# Editing a minibinder against a DUF4256 protein

Our target was the DUF4256 domain-containing protein from Haploplasma modicum: MEKYNELLNLLEKRFKENANRHKNVKWETIYNKINNDSTLKILANMEKTGGEPDLVIINERFAYVDLVKESPSHRRSLCYDDLALEKRKLNKPNGSALALSLKLGLTLLNEEEYKLVQNIEKIDEKTSSWLNTPKDIRTLNGAIFGERRFNHVFISANGAESYYASRGFRTIYYL

We started from this 80-residue minibinder: MKEEIEKELKEVAMKVLKKLGFSFDDEKALSDVEVNENGFVQARFWFLNEKAVISVEIEALYEDGKIYIDEIIVHSFEGV

This is the structural model for those sequences.
């Protein structure tokens, strides 16, 4: 409880400074849902890795999403998952987006969630984010990612093993 | 060195687009270039024209001051 007071204060400040993200939801409602050790550990993981999590409403559900404008460098230069990482013998990236999200206790945004979030905040104007990829695409060795270029949101695909300096990930945690 | 690689690969991208018959505005181009410690280069360039957003992806090896292009992929997204 007390070990997360700094995180709770930060989340409250961010929540109140960004009212456009939350519709008419009151902080007290969110506080009561997140003030437990298991949830706060997950939100701390999002914060300490530079996600800058904040509350959004997606399909009438409360969710914390990584809303940092551009993912930091340690969340980028990644391929999609560890299977793709292992398959690369040369020029390996330092890790994979899916594996890192799972280590944090989190999941990647999917395509629908990403588009909804992009209607709330303009994110990934310089970076891009691997998205939770449907199995039928992944079995064909692909993965999907999202970005905003020229103020337009693009959902595109690369081989799962590809990586770029701008290619990172964003996570979501439903309450 | 990354900046020089970016310049050279952008020129390659523009030459490819010209050969494919695309018009584009190179002043509004965006780029994302990564060079790792082993000289592997992955580059993406974004261009605009009246009808489309065009991206060019390039994979290459930078070795001994030279660039060896391995793959070029062009995407066009019309209706933007």
């Amino acid at each position: 409880m007390e070990k997360y007071n700094e995180l709770l204060n930060l989340l409250e400040k961010r929540f109140k400074e960004n009212a456009n993200r939350h519709k008419n939801v009151k902080w007290e409602t969110i506080y009561n849902k997140i003030n437990n050790d298991s949830t706060l550990k997950i939100l701390a993981n999002m914060e300490k890795t530079g996600g800058e999590p904040d509350l959004v409403i997606i399909n009438e559900r409360f969710a914390y999403v990584d809303l940092v404008k551009e993912s930091p460098s340690h969340r980028r230069s990644l391929c999609y998952d560890d299977l793709a990482l292992e398959k690369r013998k040369l020029n390996k990236p330092n890790g994979s987006a899916l594996a890192l999200s799972l280590k944090l206790g989190l999941t990647l945004l999917n395509e629908e969630e990403y588009k909804l979030v992009q209607n709330i905040e303009k994110i990934d104007e310089k970076t891009s984010s691997w998205l939770n990829t449907p199995k039928d695409i992944r079995t064909l060795n692909g993965a999907i990612f999202g970005e905003r270029r020229f103020n337009h949101v693009f959902i595109s695909a690369n081989g799962a093993e590809s990586y770029y300096a701008s290619r990172g990930f964003r996570t979501i945690y439903y309450l | 060195m990354k900046e020089e690689i970016e310049k050279e690969l952008k020129e390659v991208a523009m030459k490819v687009l010209k050969k494919l018959g695309f018009s584009f505005d190179d002043e509004k181009a965006l780029s994302d270039v990564e060079v790792n410690e082993n000289g592997f280069v992955q580059a993406r360039f974004w261009f605009l024209n009246e009808k489309a957003v065009i991206s060019v992806e390039i994979e290459a090896l930078y070795e001994d001051g030279k660039i060896y292009i391995d793959e070029i992929i062009v995407h066009s997204f019309e209706g933007v």

The site spanned target strands and loops, mixing aromatic residues (Phe150, Phe154, Tyr163, Tyr164) with charged and polar ones (Arg88, Glu147, Arg149, Asn158, Ser166, Arg167). Every structure and outcome here was computed, and none was checked by experiment.

Each candidate was compared with the best design so far, which I'll call the template. Our first template had no reliable predicted placement on the target.

## 1. Leu48 to Lys

Changing binder Leu48 to Lys was predicted to enhance affinity. The binder now took a definite position, with Lys48, on its second strand, against target Phe150. Lysine can lay its carbon chain on a ring while keeping its charge in water, which may have helped. Lys48 was carried forward.

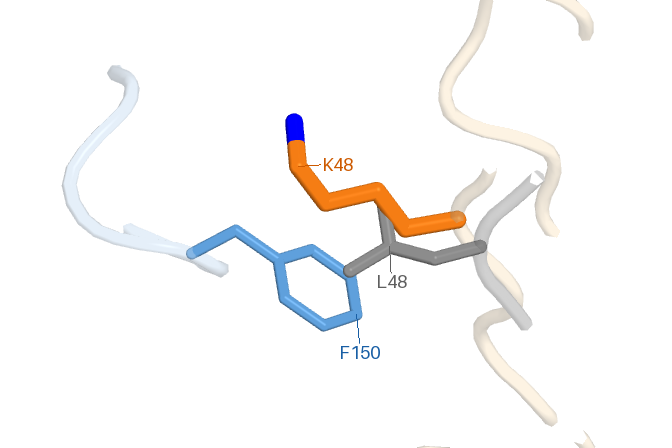
Leu48 to Lys near target Phe150, with the old side chain gray, the new one orange and the target blue. These views use one predicted model apiece and draw its polar contacts as dashes; only those that persist from model to model count as bonds in the text.

## 2. Glu34 to Ser and Phe40 to Thr

The binder bearing Glu34 to Ser and Phe40 to Thr underperformed the template in prediction. Glu34, on the first strand, had hydrogen-bonded to the backbone of target Ala165, and Phe40, on the second, had rested on target Asn91. With both shortened, the placement became uncertain. I couldn't blame either edit alone, and neither was kept.

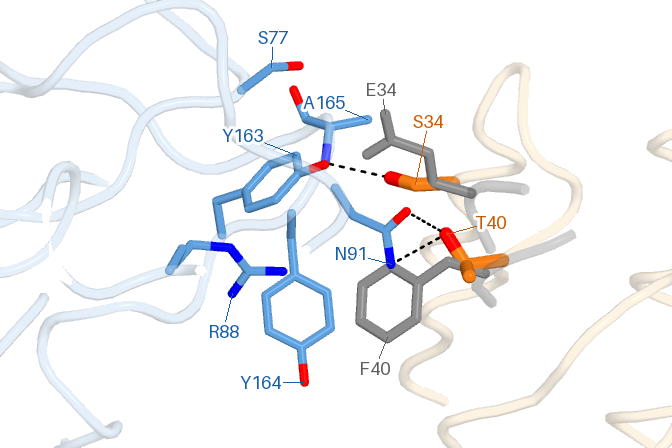
Glu34 to Ser and Phe40 to Thr, with target residues including Asn91, Tyr163 and Ala165.

## 3. Asp32 to Glu

I'd call Asp32 to Glu a winner for predicted binding. This first-strand residue traded a hydrogen bond to target Ser166 for a salt bridge with target Arg149, plausibly through its extra reach. Binder His75 also gained a hydrogen bond to target Asn158. Glu32 joined the template.

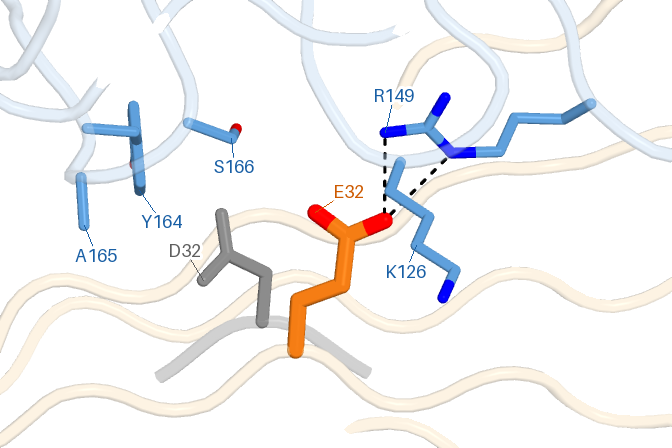
Asp32 to Glu, with target Lys126, Arg149 and Ser166.

## 4. Ser55 to Phe

Ser55 to Phe was predicted to reduce affinity sharply. The serine, on the binder's third strand, had made no steady target contact, yet phenylalanine left no convincing complex. Perhaps there was no room for a ring. Ser55 stayed.

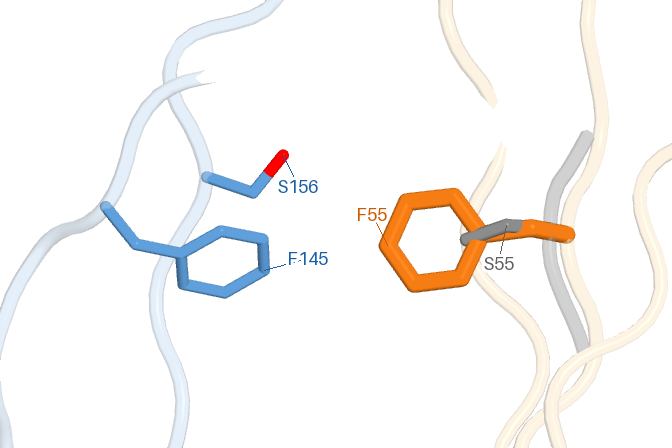
Ser55 to Phe, with target Phe145 and Ser156.

## 5. Glu32 to Tyr and Glu57 to His

The candidate bearing Glu32 to Tyr and Glu57 to His fell far below the template in predicted binding. Glu32 had paired with target Arg149, while third-strand Glu57 had hydrogen-bonded to target Asn158, leaned on Tyr164 and paired with Arg167. The binder could no longer be placed reliably. Removing two acids facing arginines was probably costly, though their shares were inseparable. Both edits were dropped.

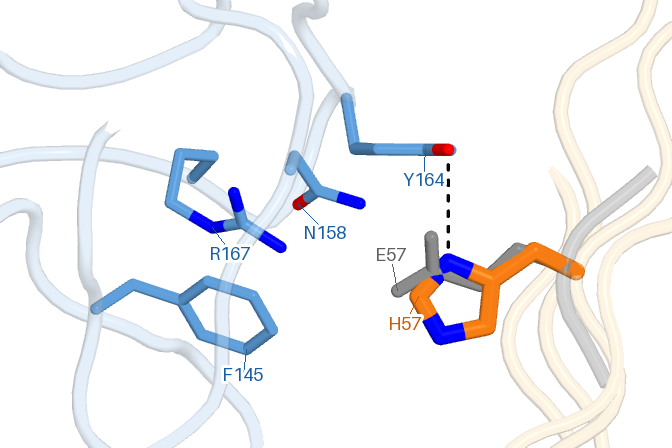
Glu57 to His, with target Asn158, Tyr164 and Arg167.

## 6. Glu57 to Asp

I'd call Glu57 to Asp neutral for predicted binding. The shorter acid held on to target Asn158 and Tyr164 but lost the salt bridge with Arg167, suggesting that this bridge was dispensable. The template kept Glu57.

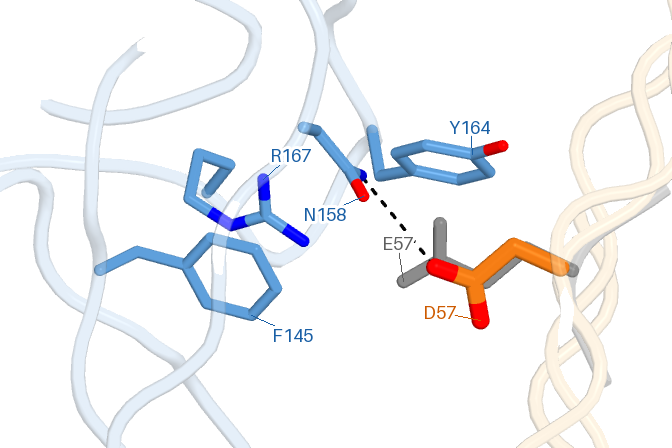
Glu57 to Asp, with target Asn158, Tyr164 and Arg167.

## 7. Glu32 to Phe

Glu32 to Phe came out as affinity-reducing in the prediction. The ring lay against target Lys126 and Arg149, replacing the salt bridge. Binder Glu57 gained a hydrogen bond to target Tyr164, while binder His75 lost its bond to target Asn158. An acid seemed to suit this basic neighborhood better, and Glu32 stayed.

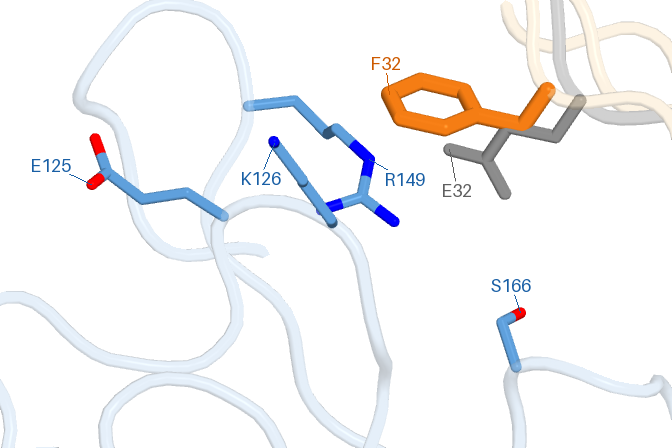
Glu32 to Phe, with target Lys126 and Arg149.

## 8. Ala43 to Leu

The binder bearing Ala43 to Leu was predicted to underperform the template. Both side chains, on the second strand, only grazed target Tyr164, and binder Gln42 even gained a hydrogen bond to the backbone of target Ala165. The contacts didn't explain the decline. Ala43 remained.

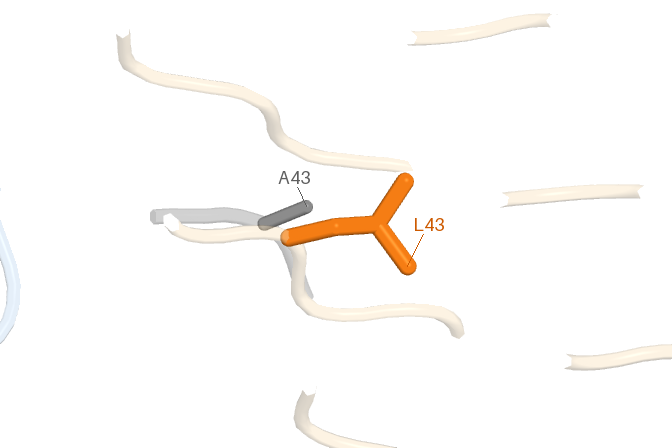
Ala43 to Leu, with no target residue close enough to draw.

## 9. Lys48 to Pro

I'd call Lys48 to Pro a heavy loser for predicted binding. Lysine had rested on target Phe150, whereas proline gave no dependable arrangement. Proline lacks a backbone amide hydrogen and fits strands poorly, so it may have distorted the binder's sheet. The edit was discarded.

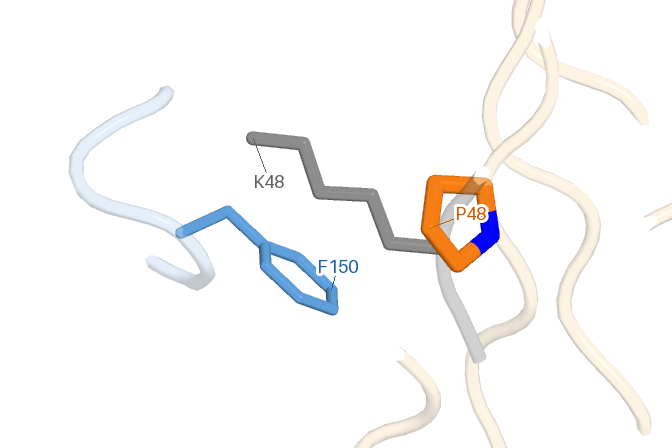
Lys48 to Pro, with target Phe150.

## 10. Phe77 to Leu

Phe77 to Leu greatly reduced the expected affinity. The ring, on the binder's fourth strand, had sat against target Phe154, and with leucine the docking became uncertain. Being hydrophobic apparently wasn't enough, and the ring's size or flatness may have mattered. Phe77 stayed.

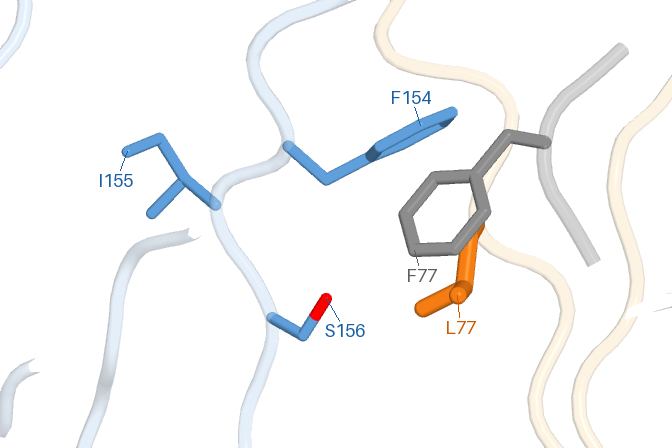
Phe77 to Leu, with target Phe154, Ile155 and Ser156.

## 11. Lys48 to Glu

The candidate bearing Lys48 to Glu trailed the template badly in prediction. Where lysine had met target Phe150, glutamate left the binder without a clear position. An aromatic face generally favors a cation over an anion, so the charge reversal was a plausible cause. Lys48 was retained.

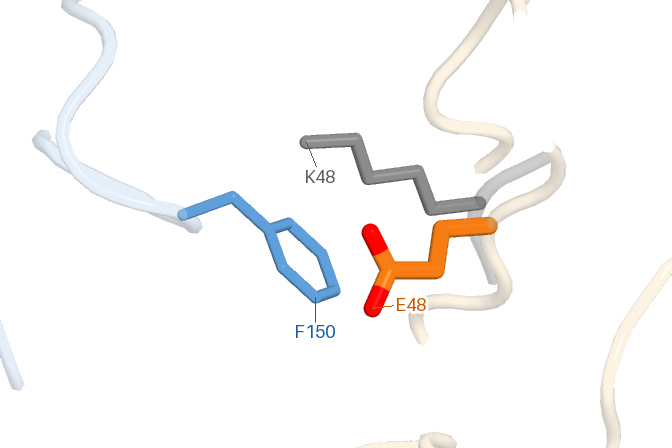
Lys48 to Glu, with target Phe150.

## 12. Arg44 to Glu

I'd call Arg44 to Glu a winner for modelled binding. On the second strand, arginine had paired with target Glu147 but sat close to the target's positive Arg149 and Arg167. Glutamate formed a salt bridge with that Arg167, hydrogen-bonded to target Ser166 and still touched Tyr164.

There were costs: Glu44 lay near the like charge of target Glu147, and binder Glu32 lost its bridge to target Arg149. On balance, this arginine-rich patch seemed to prefer an acid. Glu44 entered the template.

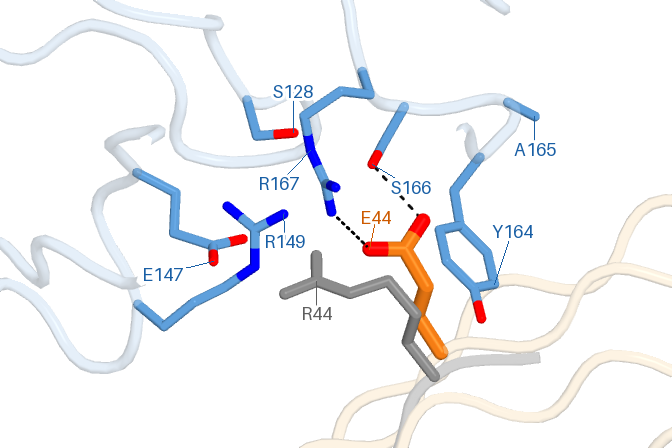
Arg44 to Glu, with target Glu147, Arg149, Tyr164, Ser166 and Arg167.

## 13. Glu34 to Phe and Ser76 to Leu

Together, Glu34 to Phe and Ser76 to Leu were predicted to enhance affinity. Position 34 lay against target Ala165 before and after, while fourth-strand position 76 made no lasting target contact either way. Binder Gln42 gained a hydrogen bond to the backbone of target Ala165. Better packing or a steadier sheet might have contributed, but neither edit could be credited alone. Both were carried forward.

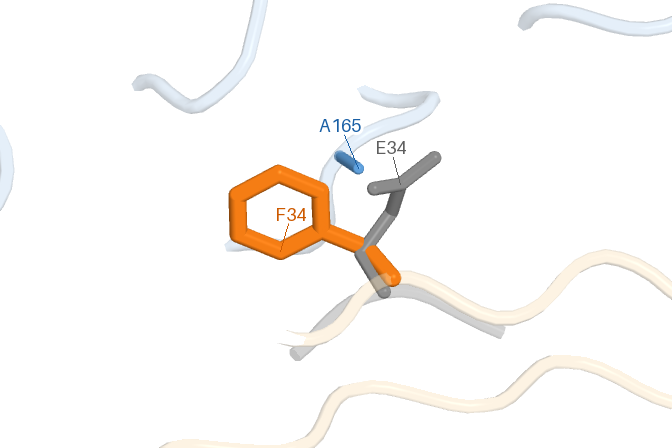
Glu34 to Phe, with target Ala165.

## 14. Ser31 to Val

The binder bearing Ser31 to Val performed like the template in prediction. Neither residue at this first-strand position consistently touched the target, which probably explained the indifference. Ser31 stayed.

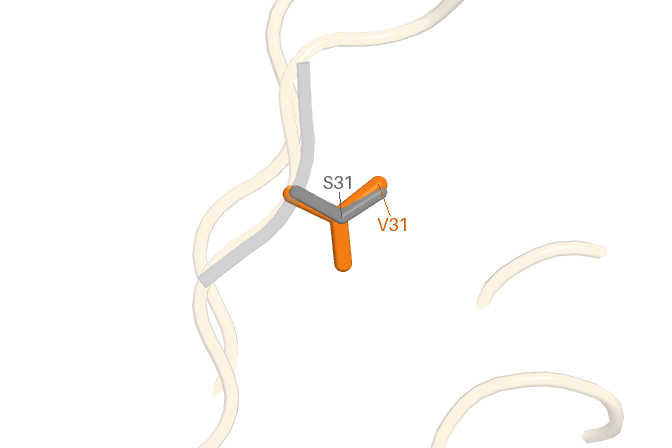
Ser31 to Val, with no target residue near enough to show.

## 15. Gly79 to Leu

I'd call Gly79 to Leu a loser for predicted binding. The glycine, in a binder loop, had made no steady contact. Leucine brushed target His152, but neighboring binder Val80 came away from target His152 and Phe154. Glycine's flexibility may have let Val80 settle there, and Gly79 was kept.

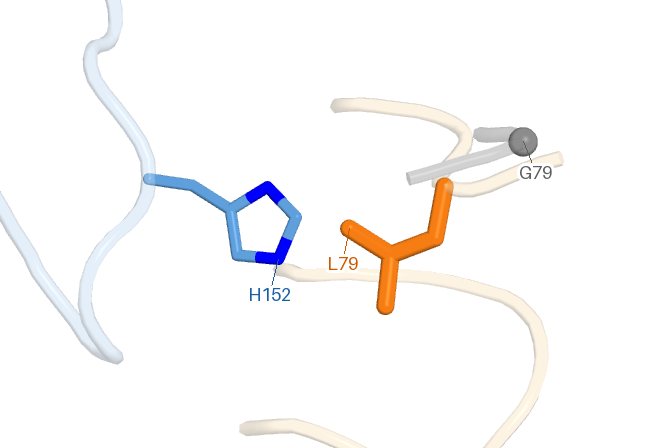
Gly79 to Leu, with target His152.

## 16. Gln42 to Tyr

Gln42 to Tyr was strongly affinity-reducing in the prediction. From the second strand, glutamine had hydrogen-bonded to the backbone of target Tyr163 and Ala165 while nestling against Tyr163 and Tyr164. Tyrosine yielded no trustworthy complex, probably because its bulky ring couldn't reproduce the amide's bonds. Gln42 remained.

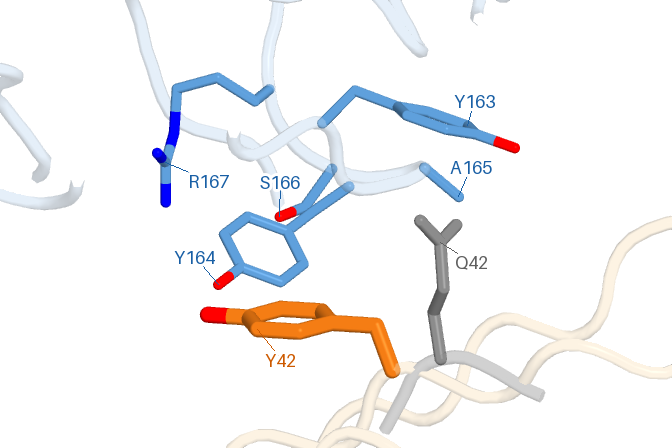
Gln42 to Tyr, with target Tyr163, Tyr164 and Ala165.

## 17. Lys48 to Leu

The candidate bearing Lys48 to Leu, a return to the starting residue, underperformed the template in prediction. This time the binder held its position with leucine, which touched target Phe150 as lysine had. Since leucine, proline and glutamate all fell short, I inferred that lysine's length or positive charge mattered. Lys48 stayed.

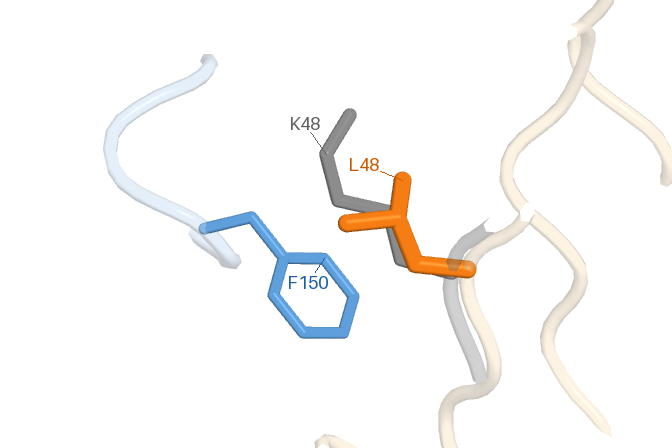
Lys48 to Leu, with target Phe150.

## What the target favored

The best design carried Asp32 to Glu, Glu34 to Phe, Arg44 to Glu, Leu48 to Lys and Ser76 to Leu. It was predicted to bind far better than the start, with a confidently modelled interface.

Its sequence was: MKEEIEKELKEVAMKVLKKLGFSFDDEKALSEVFVNENGFVQAEFWFKNEKAVISVEIEALYEDGKIYIDEIIVHLFEGV

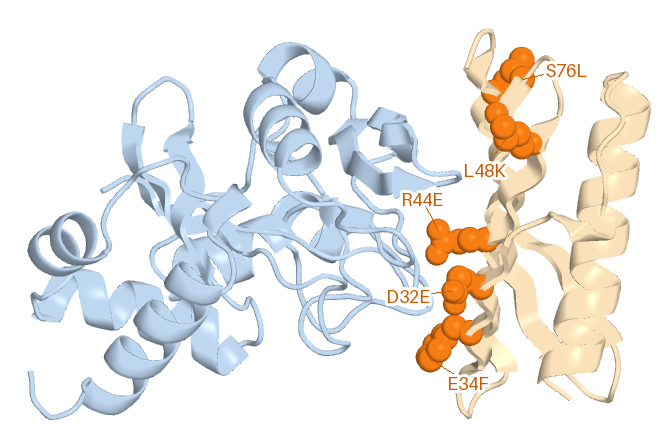
The whole final complex, with the target pale blue, the binder pale orange and side chains that differ from the start as orange spheres.

So what did this target want? Around its Phe150 and Phe154, the predictions favored a long, positive side chain at binder position 48 and an aromatic ring at 77. Binder Leu30, Trp46, Val53 and Val80 also covered that patch, though they were never edited.

Around the target's Tyr163 to Arg167 loop, the predictions favored a hydrogen-bonding amide at binder position 42 and acids at 44 and 57, with either acid serving at 57. Phenylalanines at 34 and 40 added packing, but neither was tested alone. Glutamate did best at 32, although its salt bridge didn't last. The unedited binder residues Glu59 and His75 reached target Arg88 and Asn158, respectively.

The predictions disfavored extra bulk at binder positions 42, 43, 55 and 79, proline or an acid at 48, and swapping the ring at 77 for leucine. Even a small residue with little or no target contact was not always safe to enlarge.